The target is a bacterial alpha/beta hydrolase fold-containing protein.

Target sequence: MAGHSLGGAIVQCLALRSPEWLTRIILVGTGARLRVAPAILDGLSCDPLPSVSDTSFKSAINIICDYAFGPSASPSLIQAAIEDFLKNRPEVFHGDYLACDQFDIMENIGQIRFPTLIISGAADTLTPVKYSEYLYTHIPEAEMSVIEEGGHMMGLEKPEEFTEKIKSFLFRNLQQ

Starting nanobody (numbered sequentially, like the target): EVQLVESGGGLVQAGGSLRLSCVASGITISDRVIAWYRQPPGNERDWVATIGRVSLYYADSVKGRFTVSRDNAKNTLYLQMNSLEPEDTATYYCWDRRSAIWGQGTLVTVSS

Every structure and outcome here is a computed prediction, not an experimental measurement.

## Step 1: Position 98

Q: In the binder's CDR3 loop, R98 forms a salt bridge with target D66. Would you expect R to Y at position 98 to destabilise the complex?

A: Yes, the complex is likely destabilised, so the starting design remains the current lead. No reliable pose emerges, but neutral tyrosine cannot replace the charge pairing, which probably explains the loss.

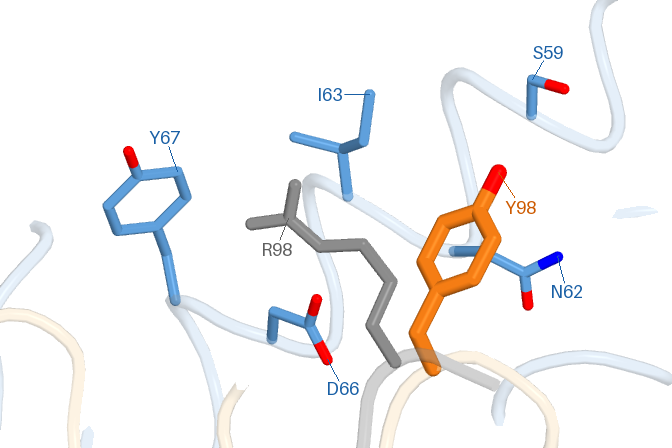
R to Y at position 98, with the old side chain gray, the new one orange and target residues, including I63 and D66, blue. Here and below, any dashes link polar atoms that lie close in one sampled model; the discussion ignores those that don't recur across predictions.

## Step 2: Positions 50, 57, 97 and 98

Q: This variant combines T to R at position 50, Y to R at 57, R to V at 97 and R to Y at 98. Binder T50 and Y57 touch target P71, both arginines contact target D66, and R97 hydrogen-bonds to the target backbone at D66, F69 and G70. Is it a poorer binder?

A: Yes, it is predicted to be far poorer, with no dependable pose. Removing several polar contacts together may be responsible, though no single mutation can be blamed.

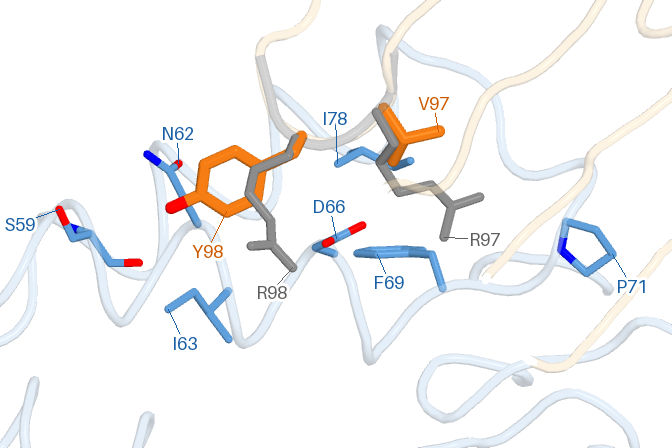
R to Y at position 98 and R to V at 97, overlaid on the earlier pose near target D66, F69 and I78.

## Step 3: Position 57

Q: Binder Y57, in CDR2, rests against target P71 and A123. Would I regret ordering Y to F at position 57?

A: Probably, since predicted binding gets worse. Only a hydroxyl is removed, suggesting that a polar group helps here, but the pose is too uncertain to show how.

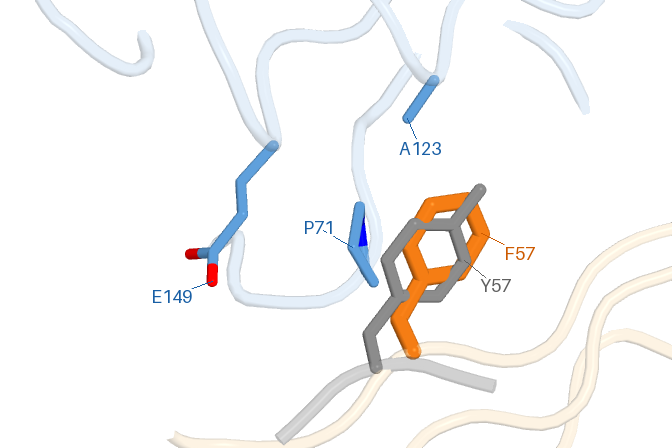
Y to F at position 57, beside target P71, A123 and E149.

## Step 4: Position 100

Q: Binder A100, in CDR3, has no consistent contact with the target. Does A to L at position 100 loosen the binder's hold?

A: No, the predicted hold becomes firmer, and this variant becomes the current lead. Leucine grazes I78, Q79 and I82 on a target helix, while binder R98 gains contact with target I63. The longer side chain may cover hydrophobic surface that alanine cannot reach.

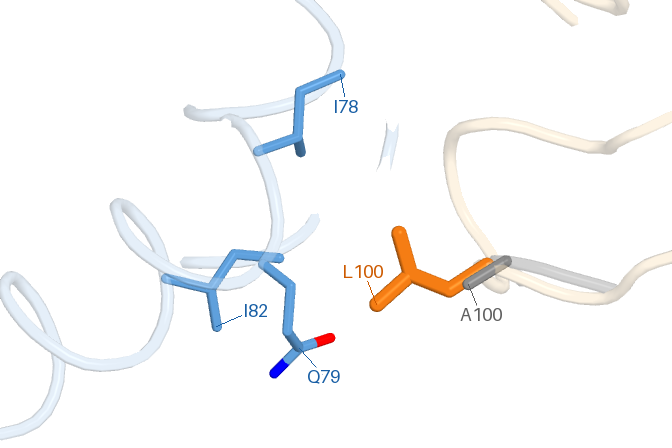
A to L at position 100, beside target I78, Q79 and I82.

## Step 5: Positions 53, 57, 95 and 98

Q: Take R to K at position 53, Y to S at 57, W to M at 95 and R to Y at 98. Both arginines pair with target D66, the tyrosine meets target P71 and A123, and the tryptophan lies against target P75 and I78. How does this combination compare with the current lead?

A: It probably underperforms by a wide margin and cannot be placed reliably. The mutation at 98 is unfavorable alone, and losing two aromatic rings may add to the cost.

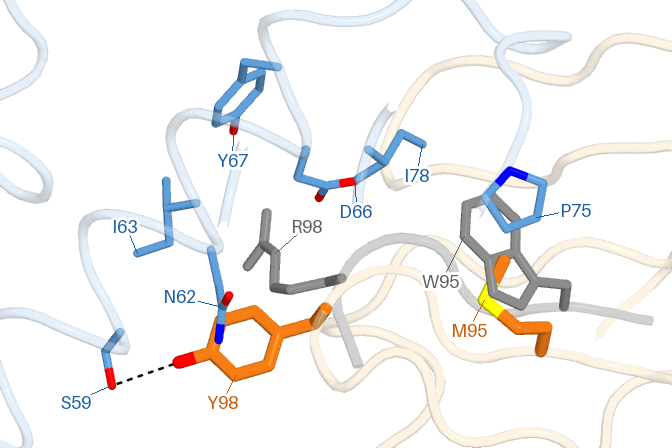
R to Y at position 98 and W to M at 95, near target D66, P75 and I78.

## Step 6: Position 95

Q: Binder W95, in CDR3, touches target P75 and I78. Briefly, what does W to F at position 95 do to binding?

A: It has essentially no predicted effect, so tryptophan stays. Phenylalanine loses I78 but keeps P75, suggesting that a smaller ring covers enough of the target.

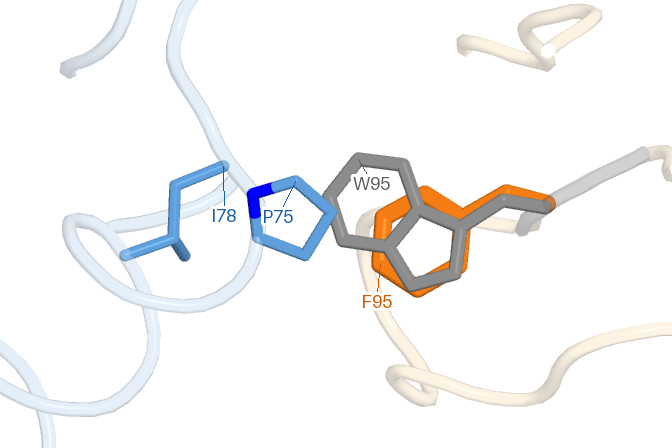
W to F at position 95, beside target P75 and I78.

## Step 7: Position 98

Q: Binder R98 now lies against target I63 while pairing with D66. Would you expect R to G at position 98 to destabilise the complex?

A: Yes, it is likely destabilised. The glycine backbone hydrogen-bonds to target N62, but the salt bridge disappears, probably the main cost. Binder R53 also loses its bond to the target backbone, and binder D60 sits near the similarly negative target E149.

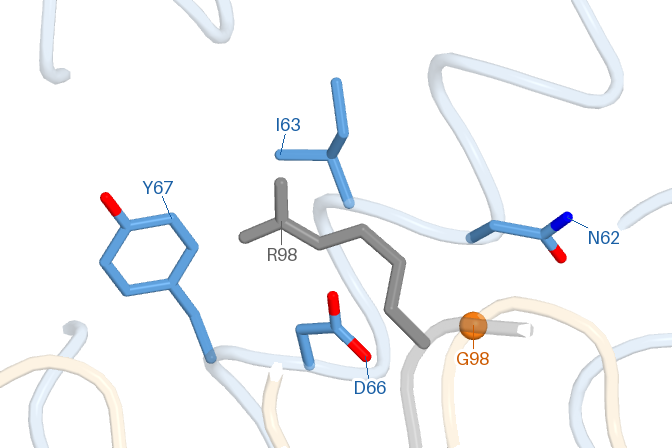
R to G at position 98, near target N62, I63 and D66.

## Step 8: Position 50

Q: Binder T50, in CDR2, touches target P71 and hydrogen-bonds to its backbone. Does T to I at position 50 make a poorer binder?

A: Yes, a far poorer one is predicted. Isoleucine still touches the proline but has no hydroxyl to bond with it, and binder W47 and R53 also lose hydrogen bonds to the target backbone. Hydrophobic contact alone seems insufficient here.

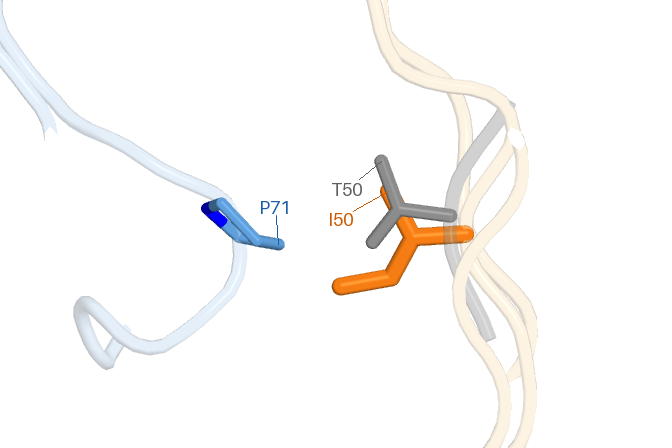
T to I at position 50, beside target P71.

## Step 9: Positions 53, 57, 97 and 100

Q: Consider R to F at position 53, Y to F at 57, R to Q at 97 and L to K at 100. Both arginines form salt bridges with target D66, the tyrosine meets target P71, and the leucine brushes the helix around target I82. Would I regret ordering this?

A: Probably, as predicted binding gets far worse and the pose is uncertain. Removing two positive charges beside D66 is a plausible cause, although the mutations' effects cannot be separated.

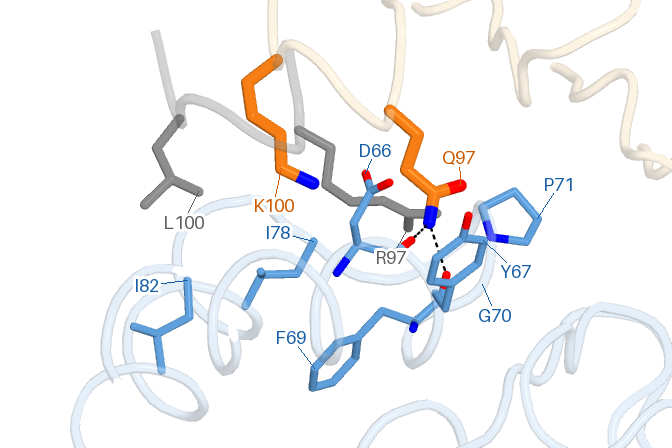
R to Q at position 97 and L to K at 100, near target D66, F69 and I82.

## Step 10: Position 97

Q: Besides its salt bridge, binder R97 hydrogen-bonds to the backbone of target D66, F69 and G70. May I ask whether R to K at position 97 reduces the binder's hold?

A: No, the modelled hold becomes firmer, and K97 joins L100 in the current lead. Lysine keeps the backbone bonds to target D66 and F69 but loses the G70 bond and the salt bridge. Binder R53 also loses its bond to the D66 backbone. These contacts do not explain the gain.

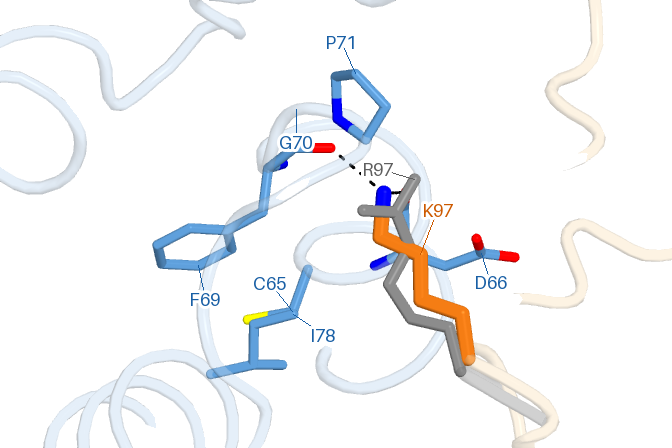
R to K at position 97, near target D66, F69, G70 and I78.

## Step 11: Positions 33, 54, 55 and 58

Q: Here the mutations are V to T at position 33 in CDR1, plus V to T at 54, S to G at 55 and Y to F at 58 in CDR2. Binder V33 and Y58 only skim target D66 and E149, respectively, and the other two make no lasting contact. How does the variant compare?

A: It probably outperforms the current lead, and all four mutations carry forward. Binder T54 now meets target A123, and binder Y57 meets target E149, while contacts at 33, 55 and 58 are unchanged. CDR2 may fit more closely, but the credit belongs to the group.

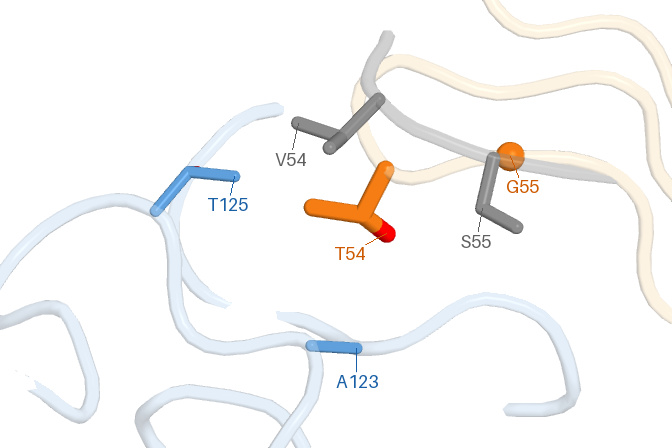
V to T at position 54 and S to G at 55, near target A123 and T125.

## Step 12: Positions 50, 57, 58 and 100

Q: Binder T50 and Y57 contact target P71, while binder F58 and L100 touch the target only lightly. Would you expect T to I at position 50, Y to F at 57, F to Y at 58 and L to S at 100 to destabilise the complex?

A: Yes, it is likely destabilised severely, and no trustworthy pose emerges. The mutations at 50 and 57 are each unfavorable alone in earlier designs, so their missing hydroxyls are reasonable suspects.

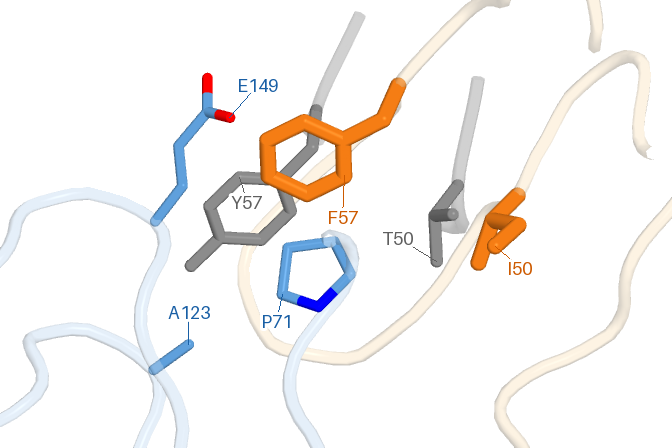
Y to F at position 57 and T to I at 50, near target P71, A123 and E149.

## Step 13: Position 53

Q: Binder R53, in CDR2, pairs with target D66 and rests against target Y67 and T125. Does R to K at position 53 make a poorer binder?

A: No, a roughly equivalent one is predicted, and arginine stays. Lysine merely brushes target T125, so this salt bridge seems dispensable, perhaps because binder K97 and R98 still engage D66.

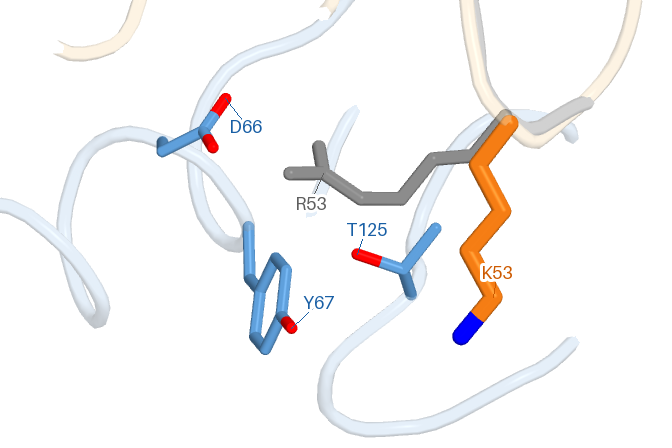
R to K at position 53, near target D66, Y67 and T125.

## Step 14: Position 57

Q: Binder Y57 now sits against target P71 and E149. Is Y to H at position 57 something I'd regret ordering?

A: Not really. Predicted binding is about the same, and tyrosine stays. Histidine keeps only the P71 contact, while binder R53 regains its bond to the target D66 backbone. Given phenylalanine's earlier result, a ring with a polar group may be what suits this site.

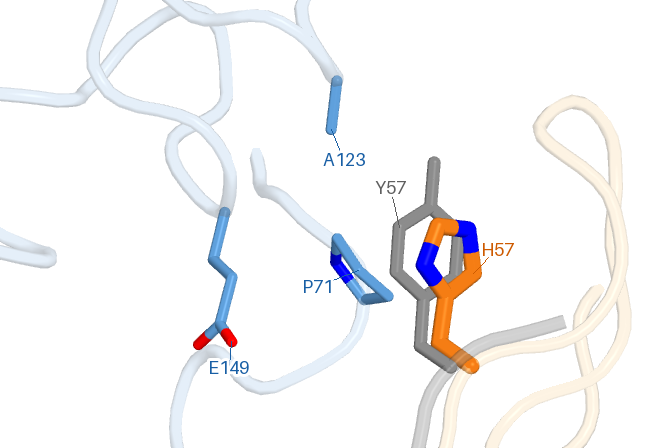
Y to H at position 57, beside target P71, A123 and E149.

## Step 15: Position 95

Q: Binder W95 lies against target P75. Does W to L at position 95 weaken the binder's hold?

A: No, the predicted hold is essentially unaffected, and the current lead stands. Leucine still meets P75, suggesting that an aromatic ring is unnecessary. Binder K97 shifts its hydrogen bonds along the target backbone, from D66 and F69 to G70, P71 and A73.

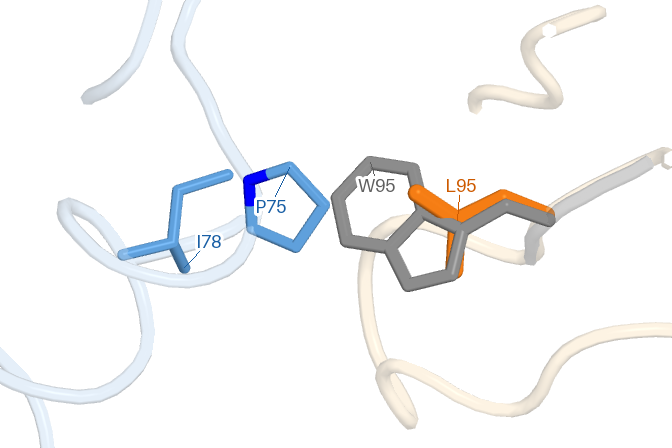
W to L at position 95, beside target P75 and I78.

## What this target wants

The best design comes from step 11 and is predicted to bind far better than the start. It carries T33, T54, G55, F58, K97 and L100.

Final sequence: EVQLVESGGGLVQAGGSLRLSCVASGITISDRTIAWYRQPPGNERDWVATIGRTGLYFADSVKGRFTVSRDNAKNTLYLQMNSLEPEDTATYYCWDKRSLIWGQGTLVTVSS

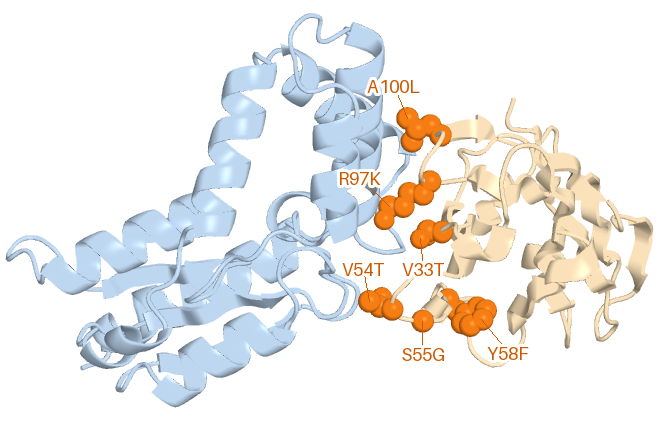
The final complex, with the target pale blue, the binder pale orange and side chains that differ from the start as orange spheres.

The predictions favor positive charge facing target D66, with arginine at binder position 98 and lysine ahead of arginine at 97. Either serves at 53.

Around target P71, they favor backbone hydrogen bonds from binder T50 and framework W47, alongside a polar ring, tyrosine or histidine, at 57. Target P75 is covered by the binder's framework Y37 and W102 and by position 95, where tryptophan, phenylalanine and leucine fare similarly. Leucine at 100 helps, as do the mutations at 33, 54, 55 and 58 taken together.

The predictions argue against tyrosine or glycine at 98, phenylalanine at 57 and, especially, trading the hydrogen-bonding threonine at 50 for isoleucine.